Biochemist: The binder covers a surface of strands and loops, with a little helix, on a MoaD/ThiS family protein from the TACK group.

The target sequence is: MRETIKVSIAGDDVELPANTRLSDLYDLLGFSRWEILLLINGKPCSDDRYLEEGDLITWIRITYHESPVRDG

The starting minibinder, 84 residues long, is: MWERVGVIAAKDSPVYIVVERDKDTGIFRATLYEVRDGRRFIIQRVEAESFNDAAAEVILKAKRYYPSPAFERFWQDLLARANQ

Computed backbone of the complex, before any changes:
């Protein structure tokens, strides 16, 4: 029997391996690493954080993926 | 050798975050700016090993050490658009 945890992603229950890290979710959600900022329970946290049973995961969008309006 | 790699902004907010990456080291730097009276101020700046860590830390430090009304409105506007 595989060890799994249940988390909420944008309001949907998702079952994931117990050793899943926050940074593992970019591919699952179909985003690049610089496209969104992932939140756990409404708070930003390290990409290296392991997910825990009952975590509520949401994201906010990065407005731009490159230089601000003024190019450097 | 900092290269700009992302901006976190909200509509009509004088507050925004610029994330940069050092081309030589791969370290990320996030700077929280506030524009007041046509001038741009550095409110917080952090470095971290990843984009997410830099962005997260600069937000958390701003919340702890510089919780201005403009910053709080900026953050709440971002949260209101979560998952979109």
């Amino acid at each position: 029997m595989r060890e799994t945890i249940k988390v909420s992603i944008a309001g949907d229950d998702v079952e994931l391996p117990a050793n899943t890290r926050l940074s593992d979710l970019y591919d699952l959600l179909g985003f690049s690493r610089w496209e969104i900022l992932l939140l756990i329970n409404g708070k930003p946290c390290s990409d290296d954080r392991y997910l825990e049973e009952g975590d509520l995961i949401t994201w906010i969008r990065i407005t731009y993926h490159e230089s601000p309006v003024r190019d450097g | 050798m900092w290269e700009r790699v992302g901006v976190i902004a909200a509509k009509d907010s004088p507050v925004y975050i610029v994330v940069e990456r050092d081309k030589d080291t791969g370290i990320f730097r996030a700077t929280l700016y506030e524009v007041r009276d046509g001038r741009r101020f550095i409110i917080q700046r952090v470095e971290a090993e990843s984009f997410n860590d830099a962005a997260a830390e600069v937000i958390l430090k701003a919340k702890r050490y510089y919780p201005s009304p403009a910053f709080e409105r900026f953050w709440q506007d971002l949260l209101a658009r979560a998952n979109q």

How are its mutants judged?

Structural biologist: Every structure and every mutation's effect is inferred from computational predictions, with nothing measured. Each mutant is built on the best design so far, the incumbent, and compared with it.

Biochemist: What does G6W do?

Structural biologist: Gly6, in the binder's first strand, only grazes target Ile62 and Tyr64. The mutant ranks far lower. Tryptophan packs against both and against target Trp34, but binder Val5 loses Trp34 and binder Ala9 loses its hydrogen bond to target Thr63. The large ring probably crowds its neighbors.

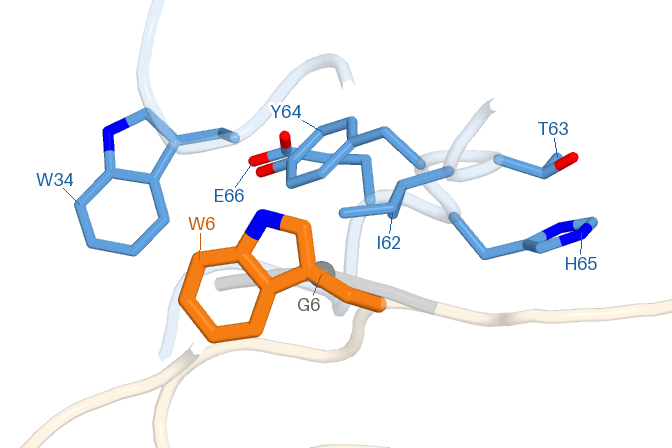
G6W near target Trp34, Ile62 and Tyr64, with old side chains gray, new ones orange and target residues blue. Throughout, dashed lines are the polar contacts of just the one model drawn; the text goes by what most predictions agree on, which may be fewer bonds.

Biochemist: And R40K?

Structural biologist: Arg40, in the fourth strand, brushes target Arg70. The ranking hardly moves, so the incumbent stays. Lysine finds no steady partner, suggesting that this glancing contact matters little.

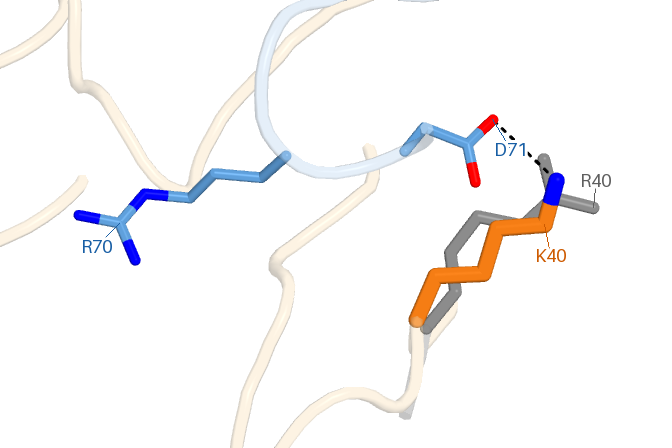
R40K beside target Arg70 and Asp71.

Biochemist: What about R4I?

Structural biologist: Arg4, in the first strand, rests against target Pro68. This mutant ranks higher and becomes the incumbent. Isoleucine makes no lasting target contact, so the contacts don't explain the gain.

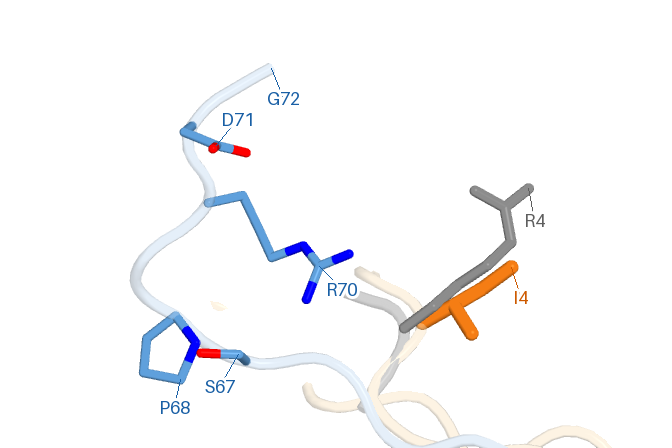
R4I near target Ser67, Pro68 and Arg70.

Biochemist: How does N52Q fare?

Structural biologist: Asn52, in the first helix, hydrogen-bonds to target Tyr26 and Asp47 and lies against the latter. The mutation is computed to be favorable and is carried forward. Glutamine keeps the Tyr26 bond and Asp47 packing, trades the Asp47 bond for bonds to the target backbone at Leu38 and Cys45, and touches Leu38. Its extra methylene plausibly lets the amide reach those backbone groups.

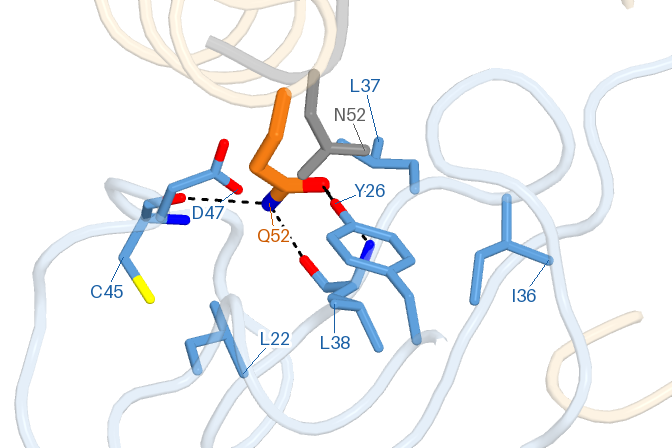
N52Q among target Tyr26, Leu38, Cys45 and Asp47.

Biochemist: And F51L, next door?

Structural biologist: Phe51 sits against target Trp34 and Ile62. With leucine, the design ranks far lower, and no reliable binding arrangement is predicted. This hydrophobic patch may need the broad face of an aromatic ring.

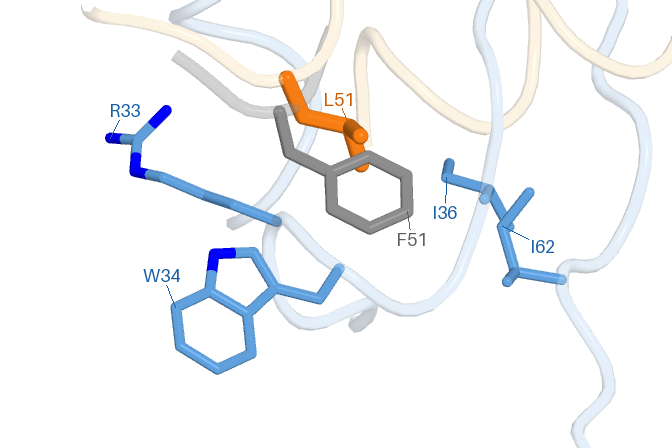
F51L overlaid on the incumbent's pose, near target Trp34 and Ile62.

Biochemist: What happens with V7I+R40I?

Structural biologist: Val7, in the first strand, leans on target Tyr64, while Arg40 skims target Asp71. The pair is computed to be strongly unfavorable. The binder's placement becomes uncertain, and neither mutation can be blamed alone.

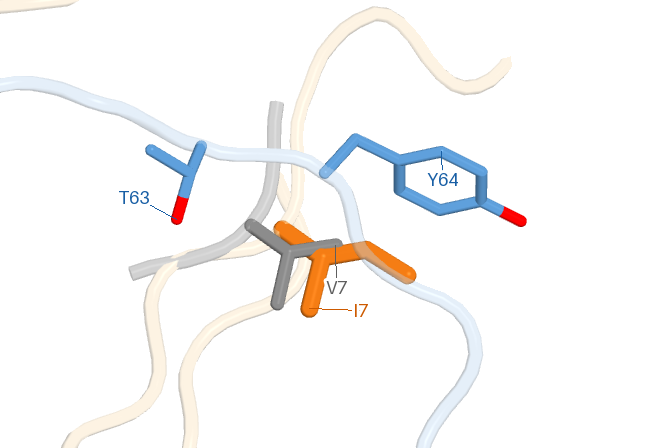
V7I overlaid on the incumbent's pose, beside target Thr63 and Tyr64.

Biochemist: What about D12G?

Structural biologist: Asp12 lies in a loop with no steady target partner. The mutant ranks lower. Glycine has no partner either, though binder Tyr16 gains contact with target Val69. The contacts leave the drop unexplained; a floppier loop is one possibility.

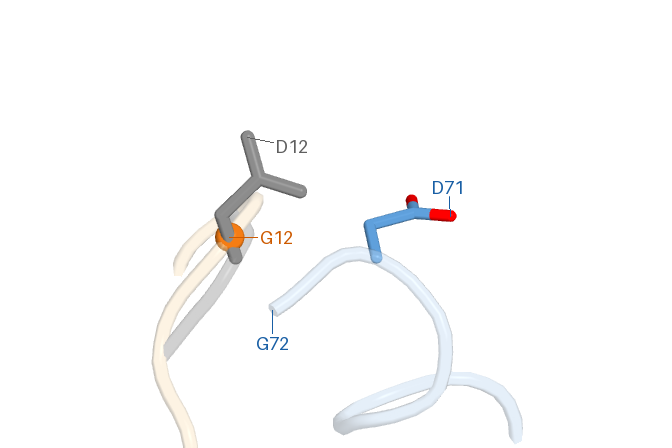
D12G with target Asp71 and Gly72.

Biochemist: And I8V+D53T?

Structural biologist: Ile8, in the first strand, touches target Ile62. Asp53, in the first helix, contacts target Ser46 and hydrogen-bonds to it and to the Asp47 backbone, close to the negative charges of target Asp47 and Asp48. This mutant ranks far lower, with no dependable pose. Valine could weaken packing, or beta-branched threonine could strain the helix, but their effects can't be separated.

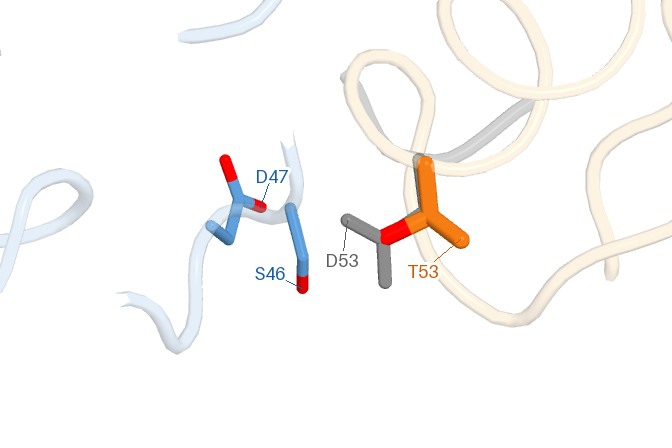
D53T overlaid on the incumbent's pose, beside target Ser46 and Asp47.

Biochemist: How about V19I+D53N?

Structural biologist: Val19, in the second strand, has no regular target contact, and Asp53 sits as just described. The pair ranks higher, giving a new incumbent. Ile19 stays off the interface. Asn53 loses the hydrogen bond to target Ser46 but keeps that packing and the bond to the Asp47 backbone. Relief of charge repulsion is a likely reason, though Ile19 may contribute.

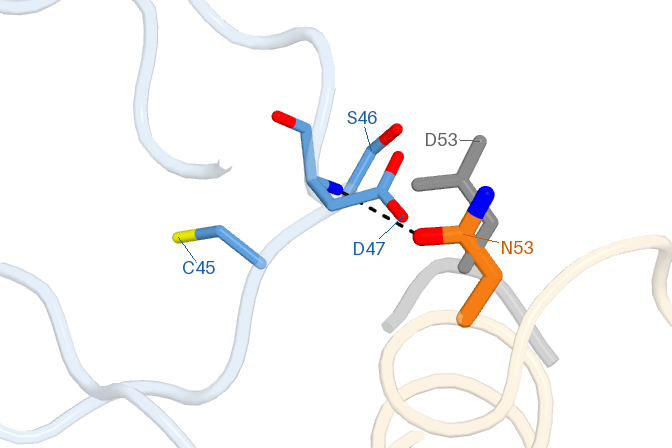
D53N beside target Cys45, Ser46 and Asp47.

Biochemist: What does I4P+K63M do?

Structural biologist: Ile4 just reaches target Glu66, and Lys63, in the first helix, has no steady partner. The result is essentially a tie, and neither mutation is kept. Proline also grazes Glu66 and methionine engages nothing, so both positions seem peripheral.

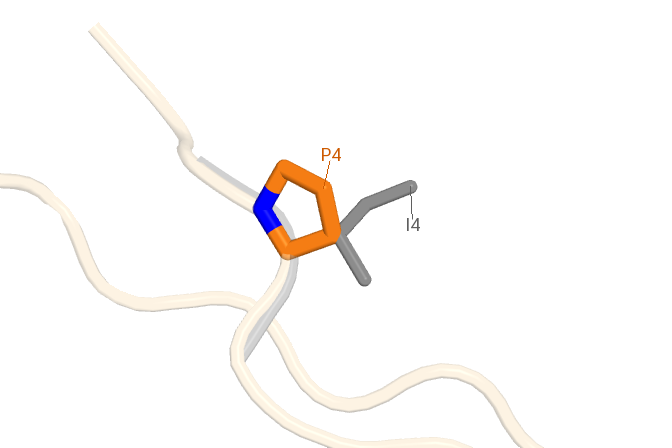
I4P, with no target residue close enough to draw.

Biochemist: And F51D?

Structural biologist: Phe51 still lies against target Trp34 and Ile62. Aspartate is computed to be highly unfavorable. It contacts target Arg33 and Trp34, bonding to the latter's backbone, but leaves Ile62, and the binder shifts. Binder Asn53 gains a bond to target Ser46, while binder Val5 and Val7 lose backbone bonds to target Glu66 and Tyr64. As with leucine, a missing aromatic anchor may be responsible.

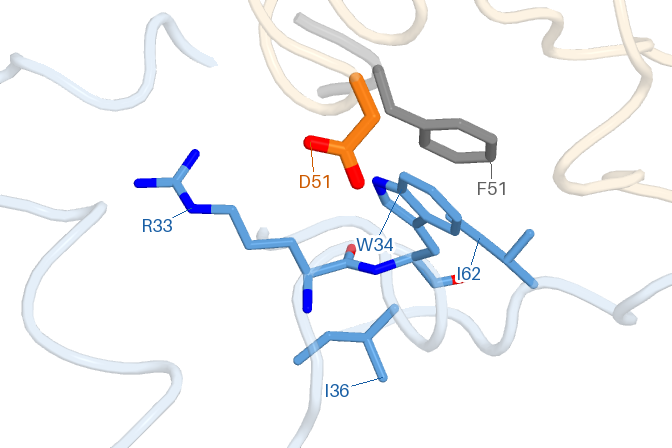
F51D near target Arg33, Trp34 and Ile62.

Biochemist: What about L78W?

Structural biologist: Leu78, in the second helix, meets target Ile60. The mutant ranks much lower and cannot be placed with confidence. Tryptophan is presumably too bulky for this hydrophobic contact.

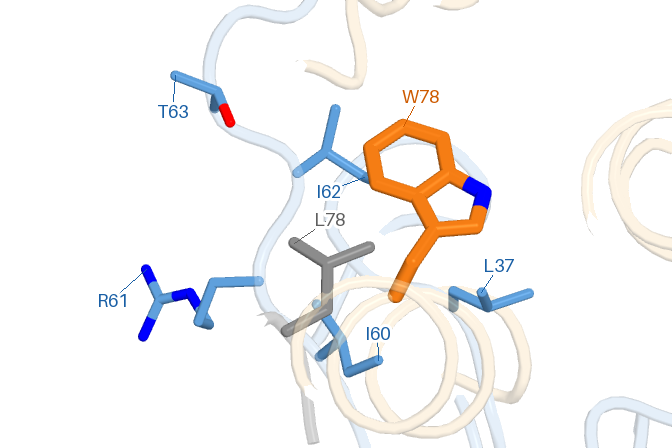
L78W overlaid on the incumbent's pose, near target Leu37, Ile60 and Ile62.

Biochemist: How does A56H fare?

Structural biologist: Ala56, in the first helix, nestles against target Pro44 and Cys45. Histidine there ranks far lower. No trustworthy pose emerges, perhaps because the helix lies too close to the target to admit a ring.

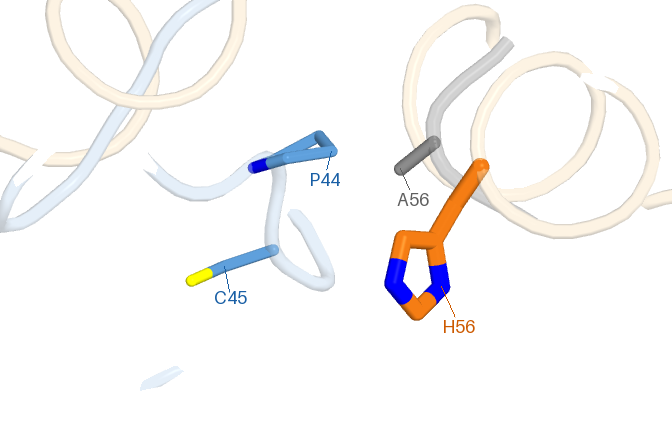
A56H overlaid on the incumbent's pose, against target Pro44 and Cys45.

Biochemist: And V5I?

Structural biologist: Val5 touches target Trp34 and pairs its backbone with target Glu66. The mutation is computed to be very unfavorable. Isoleucine retains Trp34, but the binder shifts, losing the Glu66 bond, Val7's hold on target Tyr64 and Ala9's bond to target Thr63. One added carbon seems enough to upset the strand's alignment.

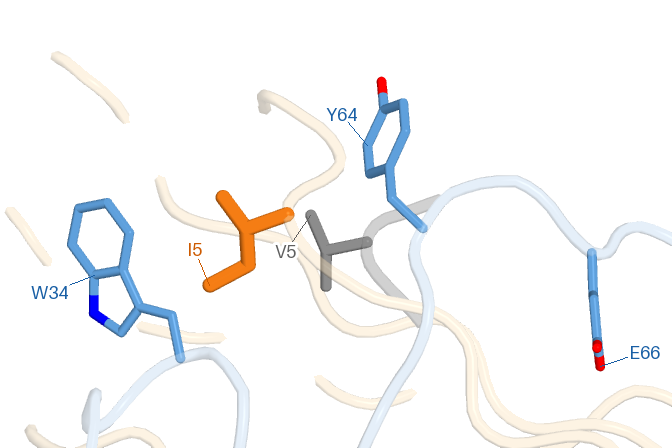
V5I near target Trp34, Tyr64 and Glu66.

Biochemist: What happens with Q52I?

Structural biologist: Gln52 bonds to target Tyr26 and the backbone of Leu38 and Cys45. The mutant ranks far lower, and its position on the target is unresolved. Isoleucine's side chain cannot form hydrogen bonds, which probably leaves those polar groups unsatisfied.

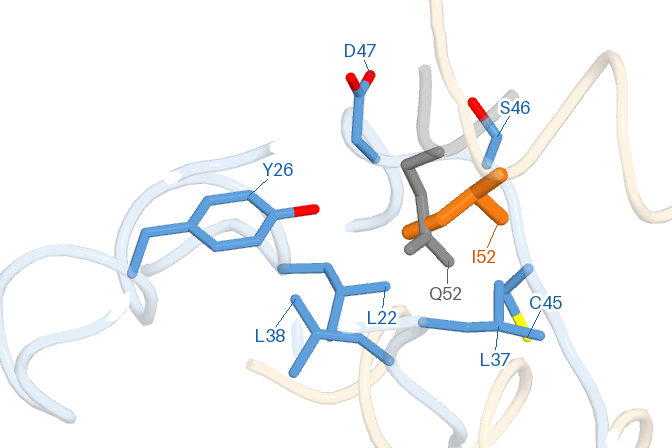
Q52I overlaid on the incumbent's pose, among target Tyr26, Leu38 and Cys45.

Biochemist: And K23Q?

Structural biologist: Lys23, in a loop, makes no persistent target contact. The ranking is about level, and the incumbent stays. Glutamine makes none either, so this charge appears unimportant.

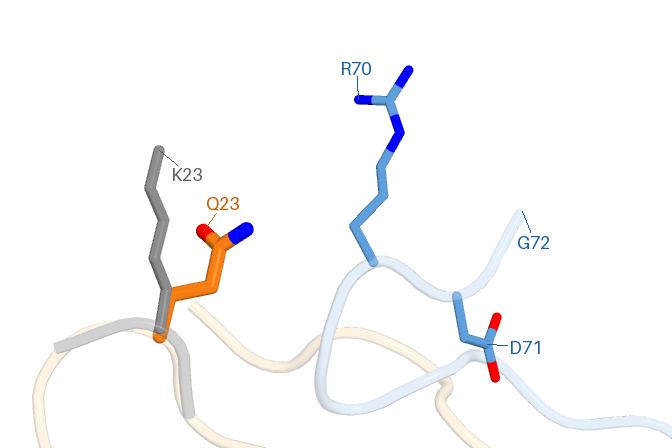
K23Q with target Arg70, Asp71 and Gly72.

Biochemist: What about F51L+Q84S?

Structural biologist: Phe51 covers target Trp34 and Ile62, while the terminal Gln84 has no steady partner. Together the mutations are computed to be strongly unfavorable, with no reliable pose. F51L alone behaves this way in an earlier incumbent, making it the likelier cause.

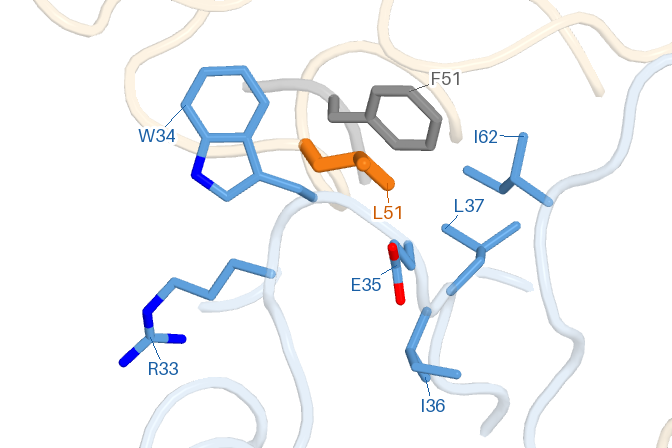
F51L near target Trp34, Ile36 and Ile62.

Biochemist: How does V7I+N83S do?

Structural biologist: Val7 pairs its backbone with target Thr63 and Tyr64 and leans on Tyr64. Asn83, in the binder's tail, pairs with and touches target Trp59. The mutant ranks about the same and isn't adopted. All those contacts persist, and serine adds a bond to the Trp59 backbone. Main-chain pairing may make these positions tolerant. That casts suspicion on R40I in V7I+R40I, although the backgrounds differ.

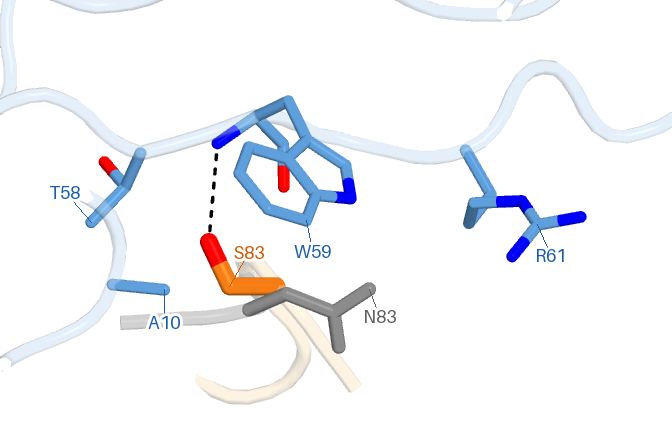
N83S near target Ala10, Thr58 and Trp59.

Biochemist: And Q52R+Q84N?

Structural biologist: Gln52 holds its bonds to target Tyr26, Leu38 and Cys45, and Gln84 remains unengaged. This pair ranks far lower, without a convincing pose. Arginine is longer and its side chain cannot accept hydrogen bonds, so it may not fit the amide's site, but its effect isn't isolated.

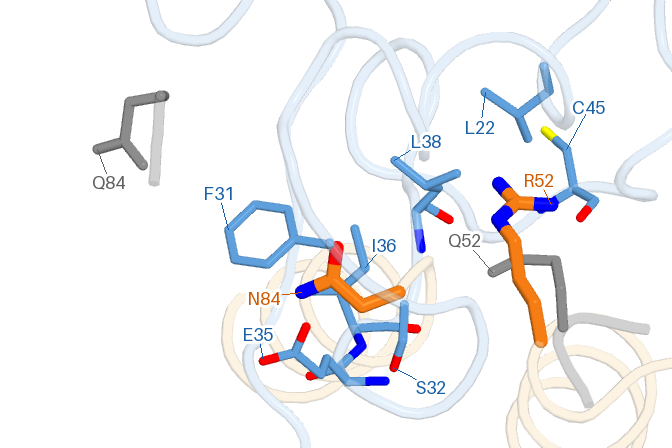
Q52R+Q84N overlaid on the incumbent's pose, with target Leu22, Leu38 and Cys45.

Biochemist: Which design is best overall?

Structural biologist: The one carrying R4I+V19I+N52Q+D53N. It ranks far higher than the start, with a confidently predicted interface.

Its sequence is: MWEIVGVIAAKDSPVYIVIERDKDTGIFRATLYEVRDGRRFIIQRVEAESFQNAAAEVILKAKRYYPSPAFERFWQDLLARANQ

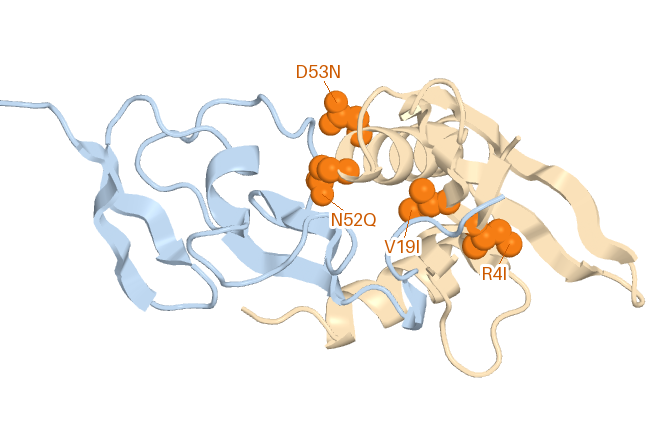
The final complex, with the target pale blue, the binder pale orange and side chains that differ from the start as orange spheres.

Biochemist: So what does this target want from a binder?

Structural biologist: In the binder's first helix, the predictions favor phenylalanine at 51 against target Trp34 and Ile62, glutamine at 52 reaching target Tyr26 and nearby backbone, and small alanine at 56 against target Pro44 and Cys45. Neutral asparagine at 53 seems to suit the target's acidic Asp47 and Asp48, though its gain is shared with V19I.

In the first strand, they favor valine at 5, glycine over tryptophan at 6, and backbone pairing with target Thr63, Tyr64 and Glu66. Isoleucine outranks arginine at 4 for no evident reason. Binder Ile59, Leu60, Trp75 and Leu78 supply hydrophobic cover across target Pro44 and Ile60, and the tail pairs with target Trp59.

For predicted binding, avoid added bulk at binder positions 5, 6, 56 and 78, glycine at 12, and loss of the ring at 51 or the amide at 52.